# Workshop: fitting a nanobody to the methyltransferase RsmD

Target, bacterial RsmD (16S rRNA (guanine(966)-N(2))-methyltransferase), possibly one domain of it: MKILGGRYKGLTIDTSKNILYRPTQTRIRKSIFDILAPFTYSSVLDLYSGSGILGFESASRGAESITFVDNNSASIKMLNRNKTKFDSPEFFVIRKKVFSYLKGLNDNYDLIFADPPYDKLDYSLLINMCIEKLSKNGKLIVEMSNNKFSFKDSIERKYGDTKIVICNQK
Binder, a nanobody, as it stands at the start: QVQLQESGGGLVQAGGSLRLSCAVSGITISGRMMYWYRQAPGKQRELVAIIHVLGLTKYADSAKGRFTISRDNTKNTVYLQMDNLKPEDTAVYYCNARSDGERYWGQGTQVTVSS

Predicted complex (target, then binder):
Amino acid sequence: MKILGGRYKGLTIDTSKNILYRPTQTRIRKSIFDILAPFTYSSVLDLYSGSGILGFESASRGAESITFVDNNSASIKMLNRNKTKFDSPEFFVIRKKVFSYLKGLNDNYDLIFADPPYDKLDYSLLINMCIEKLSKNGKLIVEMSNNKFSFKDSIERKYGDTKIVICNQK
Amino acid sequence: QVQLQESGGGLVQAGGSLRLSCAVSGITISGRMMYWYRQAPGKQRELVAIIHVLGLTKYADSAKGRFTISRDNTKNTVYLQMDNLKPEDTAVYYCNARSDGERYWGQGTQVTVSS
Repeated sequence: MKILGGRYKGLTIDTSKNILYRPTQTRIRKSIFDILAPFTYSSVLDLYSGSGILGFESASRGAESITFVDNNSASIKMLNRNKTKFDSPEFFVIRKKVFSYLKGLNDNYDLIFADPPYDKLDYSLLINMCIEKLSKNGKLIVEMSNNKFSFKDSIERKYGDTKIVICNQK
Repeated sequence: QVQLQESGGGLVQAGGSLRLSCAVSGITISGRMMYWYRQAPGKQRELVAIIHVLGLTKYADSAKGRFTISRDNTKNTVYLQMDNLKPEDTAVYYCNARSDGERYWGQGTQVTVSS
């Protein structure tokens, strides 16, 4: 997949065979970053990162630090390969369970992405934990199957079998 | 209120060592990214070192192999150990933290490396 905008527009991100994670579709990624425009997010957390396409797109658009969290070893290898294609910003690749990472976190992020690989995940718990870690005016974007899940005060955008849920800092 | 206070700067000969400290109050450093920056006269402030929430570290190319960032969560203090100092390392050194979308800076500590 290619970076859509910013300093690294056209750079190829390796999104190799997606056994556990699907890379965010180009159409959906374009829509996400149109919603985030103008891009003013400095610190980015990419949970269940997979190839890291959303975190790397954020890097191209001016984010100053990107933290990737994924528990899958194949994802960690792919993230480490892809980050070498960037001169900046600083990238942190963390092999850890997402809930464990969030429990130990006292820091805040301007932008949090989550694309969990399971339909059985407690999305309400995930969203509540992430909202607590948003900075002022921060945004959380959660990718999931287009299902009946809803979250109070969220915005949804639907793209066939996929939807995104957008939450702001409360 | 968030306060960061740097100390440990001074005059040192080339090849020498210094240990900078950054005492933090008003926020907890445990589980938080912490940064060291420096600014030489007439130059822009530049990143020197980062310590991530899980203890992972990153360094500017100019600092790799010579500088070590660390922290003591029980003292809420961040350190920068600087070894094999060079005249090019002469600058005011600042620690930095983010909280709630804001960046907080200390007043800085002067490091002067004589040849």

RsmD methylates one guanine of the small-subunit ribosomal RNA. Every structure and every outcome below is computed by a prediction model; nothing has been tested at the bench. Residues are numbered straight along each chain, so antibody numbering schemes don't apply.

The target site has a greasy center, with Phe92 and Ile94 on strands and Tyr101 on a helix. Around it lie acidic residues (Glu64, Glu90, Asp107, Asp110), two lysines (Lys83, Lys136) and a loop running through Asn106 and Asn108. In the starting model, the binder's first loop (CDR1) meets Asn106, Asp107 and Phe92. Its second (CDR2) covers the greasy center, and its third (CDR3) reaches Glu64, Asp110, Asn108 and Lys136.

Each mutant is compared with the baseline, the best design so far. Try to guess each answer before reading on.

## 1. Met33Phe + Val53Pro

Does Met33Phe + Val53Pro make the binder bind the target better? In the baseline, Met33 in CDR1 packs against the target's Phe92, and its backbone hydrogen-bonds to Asp107. Val53 in CDR2 rests on Tyr101.

No, it is predicted to bind worse, so the baseline stays as it was. The model can't place this mutant with confidence, which leaves no new contacts to read. Phe is bulkier and stiffer than Met, so it may fit less easily against Phe92, but the two mutations came together and neither can be blamed alone.

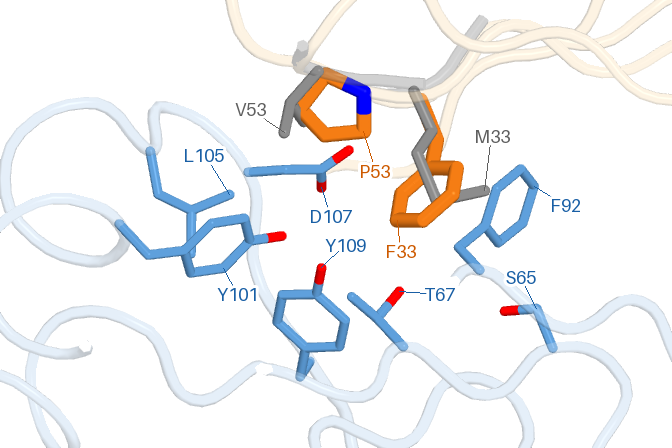
Met33Phe and Val53Pro in close-up, old side chains in gray and new ones in orange, with target residues including Phe92, Tyr101 and Asp107 in blue. In every panel, a dashed line is a polar contact in that particular model; the description keeps to bonds found in a majority of the models.

## 2. Ser30Asp + Gly31Ala

These neighbors sit in CDR1. Ser30 offers a backbone hydrogen bond to the target's Asn106, and Gly31 makes backbone-to-backbone hydrogen bonds with Asn106 and Asp107. Does changing both affect how the binder binds the target?

It seems to: predicted binding improves, and both mutations join the baseline. Asp30 keeps the backbone bond to Asn106. Ala31 keeps its bond to Asn106 but not the one to Asp107, and its side chain now packs on Asn106. Elsewhere, Thr28 also touches Asn106 and the Lys58 side chain bonds to the backbone of Phe91, while His52 loses Tyr101. Ala's small side chain, which Gly lacks, probably helps, though the pair shares the credit.

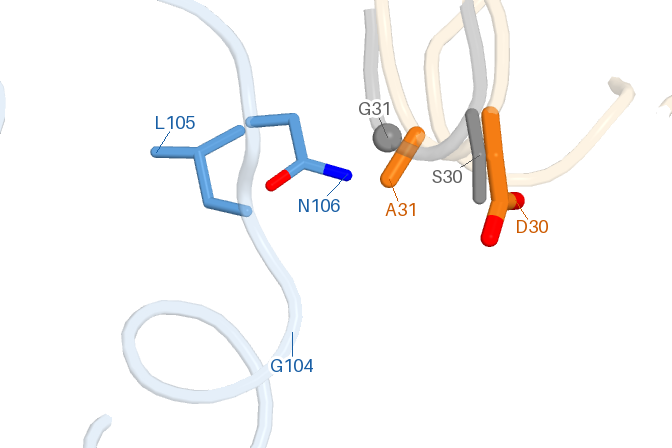
Gly31Ala and Ser30Asp in close-up, beside target residues Gly104, Leu105 and Asn106.

## 3. Val53Asp + Asp100Ser

Can the Val53Asp + Asp100Ser mutant out-bind the baseline? Val53 now packs on both Tyr101 and Leu105 of the target. Asp100, in CDR3, hydrogen-bonds to Asn108 through its backbone and to the backbone of Lys136 through its side chain, which also packs on Lys136.

No, it falls far short by prediction, and the baseline is kept. The mutant has no trustworthy modelled position. A charged Asp53 would suit greasy Leu105 poorly, which may be part of the problem; the share owed to Ser100 is unknown.

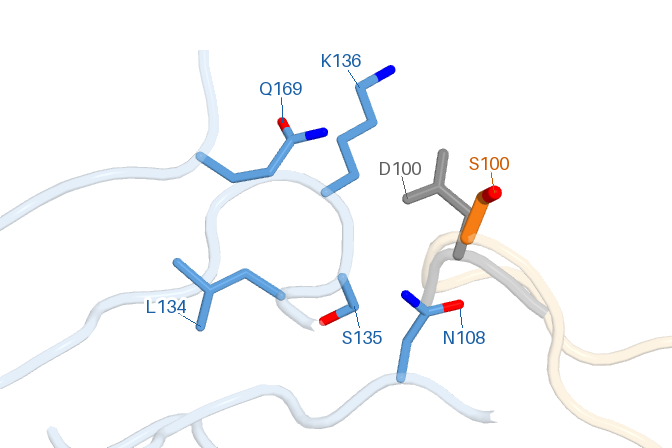
Asp100Ser in close-up, with target residues including Asn108, Lys136 and Gln169.

## 4. Leu54Ile + Arg98Tyr

Leu54 in CDR2 packs on the target's Ile94 and Tyr101. Arg98 in CDR3 forms a salt bridge with Asp110. True or false: the Leu54Ile + Arg98Tyr mutant would outperform the baseline in binding the target.

False: it is predicted to underperform by a wide margin, and the baseline doesn't change. No reliable arrangement comes out of the model. Tyr carries no positive charge to pair with Asp110, while Ile is as greasy as Leu, so Arg98Tyr is the likelier culprit. That remains an inference.

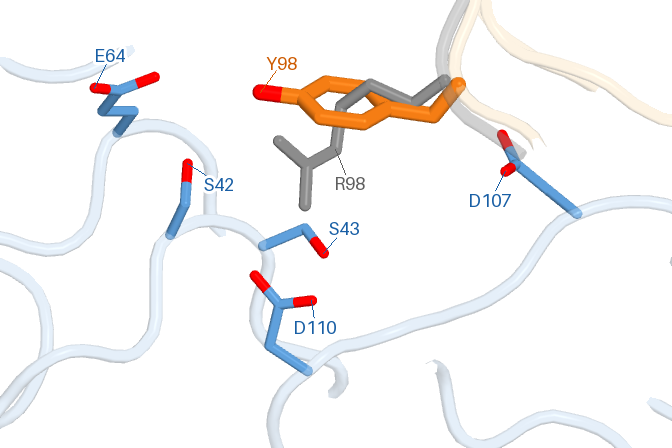
Arg98Tyr in close-up, laid onto the earlier design's pose, with target residues including Ser43, Glu64 and Asp110.

## 5. His52Phe + Lys58Trp

Give a verdict on His52Phe + Lys58Trp: tighter, looser or same binding? Both residues are in CDR2. His52 hydrogen-bonds to the target's Thr67 and packs on Phe92 and Ile94. Lys58 packs on Glu90 and Phe92, and its side chain bonds to the backbone of Phe91, although it also sits near the like-charged Lys83.

Much looser, by prediction, and the baseline holds. The model is too unsure of the mutant's position for its contacts to count. Phe52 is greasy enough for Phe92 but can't hydrogen-bond to Thr67, which may matter; the effect of Trp58 can't be separated out.

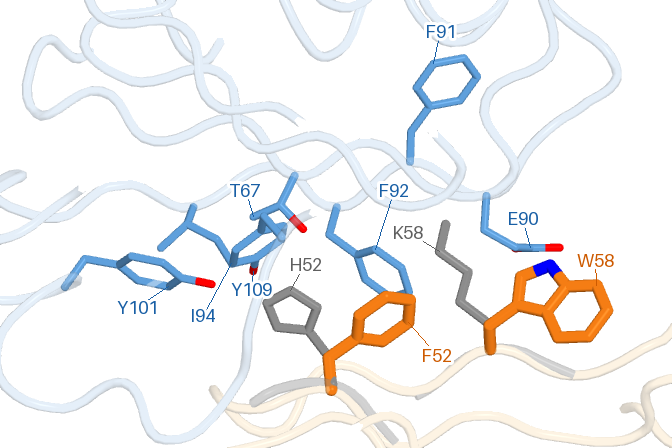
His52Phe and Lys58Trp in close-up, laid onto the earlier design's pose, with target residues including Thr67, Glu90 and Phe92.

## 6. Ile50Asn

Ile50, at the start of CDR2, packs on the target's Glu90 and Phe92. Will the target be bound less tightly after this single mutation?

Yes, far less tightly, the model predicts, so Ile50 stays in the baseline. Once more no dependable pose emerges. With only one change made, the loss belongs to it: Asn is polar, and probably makes a poor partner for the greasy ring of Phe92.

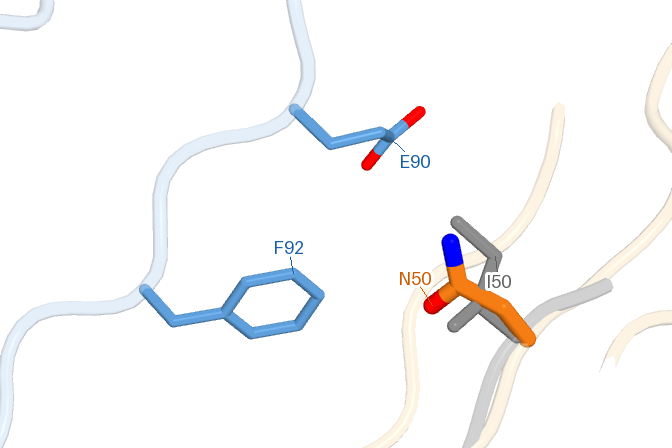
Ile50Asn in close-up, beside target residues Glu90 and Phe92.

## 7. Arg32Asn + Ile50Leu

Does Arg32Asn + Ile50Leu make the binder bind the target better? Arg32 in CDR1 forms a salt bridge with the target's Asp107 and packs on it, and its side chain hydrogen-bonds to the backbone of Asn106. Ile50 again faces Glu90 and Phe92.

No, it is predicted to bind far worse, and the baseline is untouched. The new contacts can't be judged, as the model doesn't settle on a position. Asn has no charge with which to hold Asp107, whereas Leu stays greasy, so suspicion falls more on position 32, without proof.

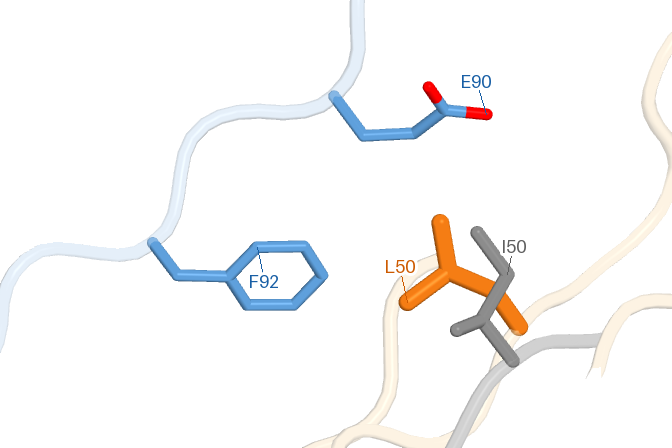
Ile50Leu in close-up, beside target residues Glu90 and Phe92.

## 8. Val53Pro + Ser99Asp

Val53 packs on the target's Tyr101 and Leu105. Ser99, in CDR3, makes only a marginal contact with Asn108. Does mutating both affect how the binder binds the target?

It seems to: predicted binding improves, and Pro53 and Asp99 enter the baseline. Pro53 still packs on Leu105 but leaves Tyr101, which His52 picks up instead. Asp99 touches Asn108 as lightly as Ser99 did. These contacts amount to an even trade and don't explain the gain. They do show that Pro53, part of a losing pair earlier, can be accommodated in this baseline.

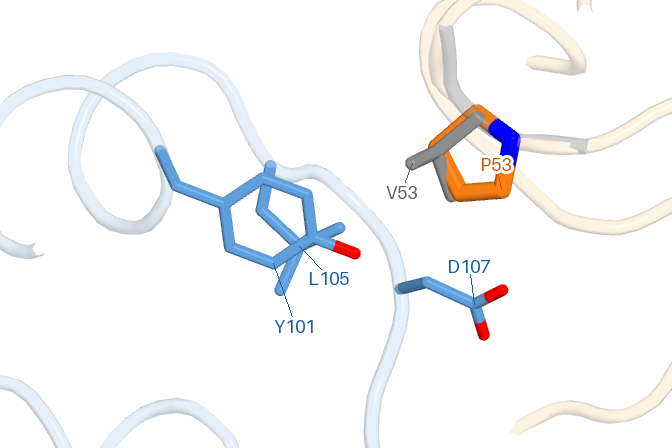
Val53Pro in close-up, beside target residues Tyr101, Leu105 and Asp107.

## 9. Leu54Val

Can the Leu54Val mutant out-bind the baseline? Leu54 packs on the target's Ile94 and Tyr101, within the greasy center.

Yes, it can, and by a large predicted margin; Val54 joins the baseline. Val54 packs on the same two residues. Elsewhere, Arg32 gains packing on Asp107, and Asp99 now hydrogen-bonds to Asn108. Val is greasy like Leu but smaller, and may simply fit better here, though the contacts alone don't account for so large a gain.

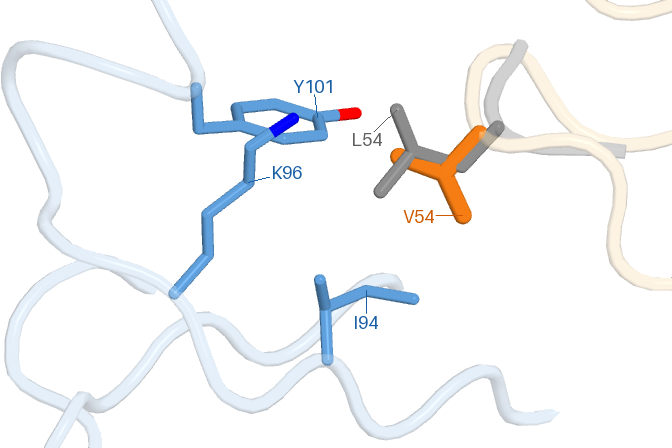
Leu54Val in close-up, beside target residues Ile94, Lys96 and Tyr101.

## 10. Ala31Gly + Asp100Asn

Ala31 packs on the target's Leu105 and Asn106 and shares a backbone-to-backbone hydrogen bond with Asn106. Asp100 keeps its bonds to Asn108 and Lys136. True or false: the Ala31Gly + Asp100Asn mutant would outperform the baseline in binding the target.

False: it is predicted to underperform badly, and the baseline remains. This time the contacts are readable. Gly31 bonds through its backbone to both Asn106 and Asp107 but loses its side-chain packing. Asn100 keeps all of Asp100's contacts and adds a hydrogen bond to Gln169. Arg98 gains one to Ser43, while Asp99 loses its bond to Asn108. The missing Ala side chain may be to blame, yet the contact list looks too healthy to explain so large a drop.

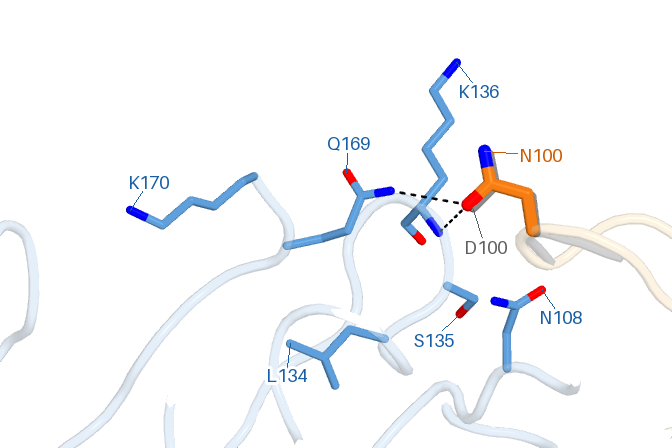
Asp100Asn in close-up, with target residues including Asn108, Lys136 and Gln169.

## 11. Arg32Tyr + Arg103His

Give a verdict on Arg32Tyr + Arg103His: tighter, looser or same binding? Arg32 holds the target's Asp107 by a salt bridge and the backbone of Asn106 by a hydrogen bond. Arg103, in CDR3, forms a salt bridge with Glu64.

Much looser, by prediction, and both arginines stay in the baseline. The model finds no convincing placement. Tyr is uncharged and His is at best partly charged, so both salt bridges are probably weakened or lost; which matters more is left open.

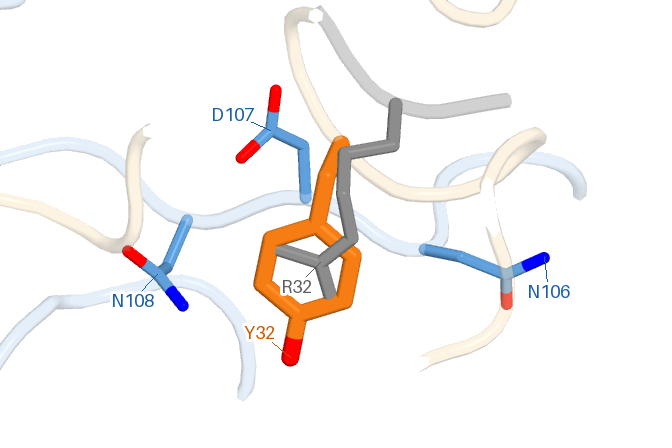
Arg32Tyr in close-up, laid onto the earlier design's pose, beside target residues Asn106, Asp107 and Asn108.

## 12. Asp100Asn + Arg103Asp

Asp100 bonds to the target's Asn108 and Lys136, and Arg103 pairs with Glu64. Will the target be bound less tightly after Asp100Asn + Arg103Asp?

Yes, far less tightly, the model predicts, and the baseline stands. No pose is firm enough to interpret. Asp103 would set a negative charge near the negative Glu64, so repulsion is a likely cause, although two mutations were made.

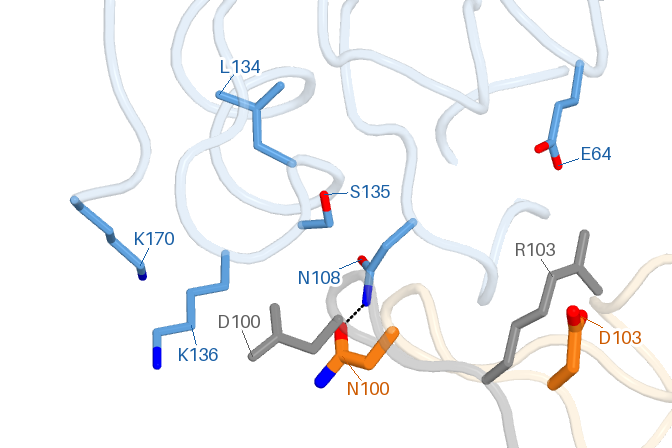
Asp100Asn and Arg103Asp in close-up, with target residues including Glu64, Asn108 and Lys136.

## 13. Ala31Ser + Asp100Ser

Does Ala31Ser + Asp100Ser make the binder bind the target better? Ala31 packs on the target's Leu105 and Asn106, and Asp100 bonds to Asn108 and to the backbone of Lys136.

No, it is predicted to bind far worse, leaving the baseline alone. The mutant's position is again uncertain. Ser is shorter than Asp and may not reach Lys136, but polar Ser31 could equally be at fault.

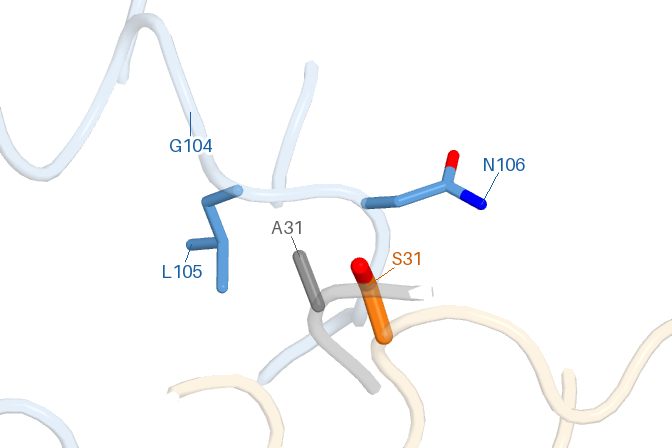
Ala31Ser in close-up, beside target residues Gly104, Leu105 and Asn106.

## 14. Asp100Asn

Here Asp100, with its bonds to the target's Asn108 and Lys136, is changed alone. Does that affect how the binder binds the target?

It doesn't appear to: predicted binding stays about the same, and the baseline keeps Asp100. Asn100 holds every contact Asp100 had and adds a hydrogen bond to Gln169, with no visible benefit. Asn is close to Asp in size, which probably matters more here than charge. The result also shifts suspicion for two earlier losses toward their other halves, Ala31Gly and Arg103Asp.

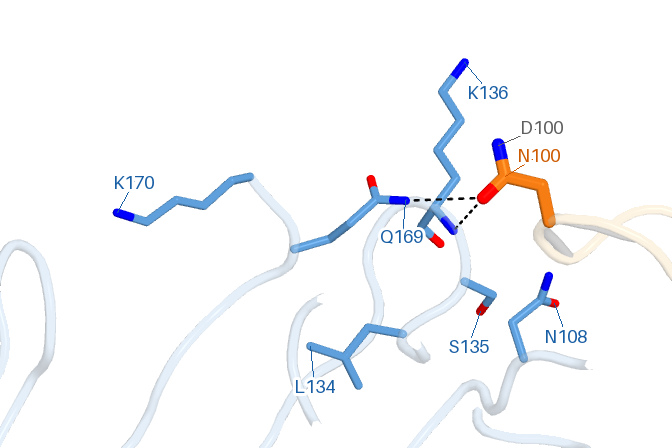
Asp100Asn as a single mutation in close-up, with target residues including Asn108, Lys136 and Gln169.

## 15. Ala31Asn + Met33His

Can the Ala31Asn + Met33His mutant out-bind the baseline? Ala31 packs on the target's Leu105 and Asn106; Met33 packs on Phe92 and hydrogen-bonds to Asp107 through its backbone.

No, it falls far short by prediction, and the baseline is unchanged. The model offers no solid pose. Both mutations put a more polar side chain against a greasy neighbor, a plausible cause that can't be assigned to either one.

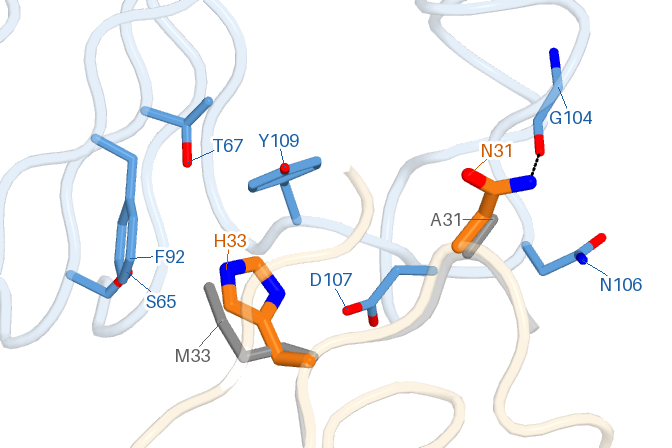
Ala31Asn and Met33His in close-up, with target residues including Phe92, Asn106 and Asp107.

## The design that comes out ahead

The best design is the baseline as Leu54Val left it, carrying Ser30Asp, Gly31Ala, Val53Pro, Leu54Val and Ser99Asp. It is predicted to bind far better than the starting binder, and the model is confident of its interface.

Final binder: QVQLQESGGGLVQAGGSLRLSCAVSGITIDARMMYWYRQAPGKQRELVAIIHPVGLTKYADSAKGRFTISRDNTKNTVYLQMDNLKPEDTAVYYCNARDDGERYWGQGTQVTVSS

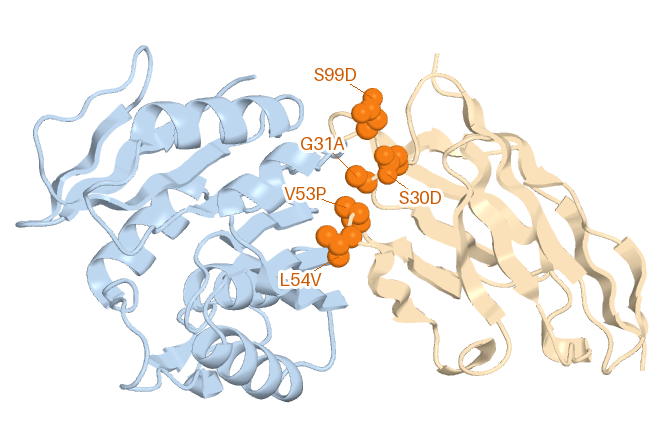
The whole final complex, target in pale blue and binder in pale orange, with the side chains that differ from the start shown as orange spheres.

## What this target wants from a binder

The predictions favor a greasy CDR2 over Phe92, Ile94 and Tyr101. Position 50 needs a greasy side chain: Asn alone was costly, and Leu remains unsettled. Position 54 favors Val over Leu, the clearest single gain. Position 53 accepts Pro, while Asp there went with a loss. His52 and Lys58 are best kept, though they were only tested together.

CDR1 works along the loop from Leu105 to Asp107. Ala looks best at position 31, since Gly, Ser and Asn all appeared in losing mutants; the case against Gly is strongest, because its partner mutation proved neutral alone. Met33 is worth keeping against Phe92, with Phe and His both in losing pairs.

Positive charge belongs opposite the target's acids: Arg32 at Asp107, Arg98 at Asp110 and Arg103 at Glu64. Every mutant that replaced one of these was predicted to be far worse, always alongside a second mutation. Avoid negative charge at position 103 above all. At position 100, Asp and Asn serve equally well, while Ser, seen only in losing pairs, is a doubtful choice.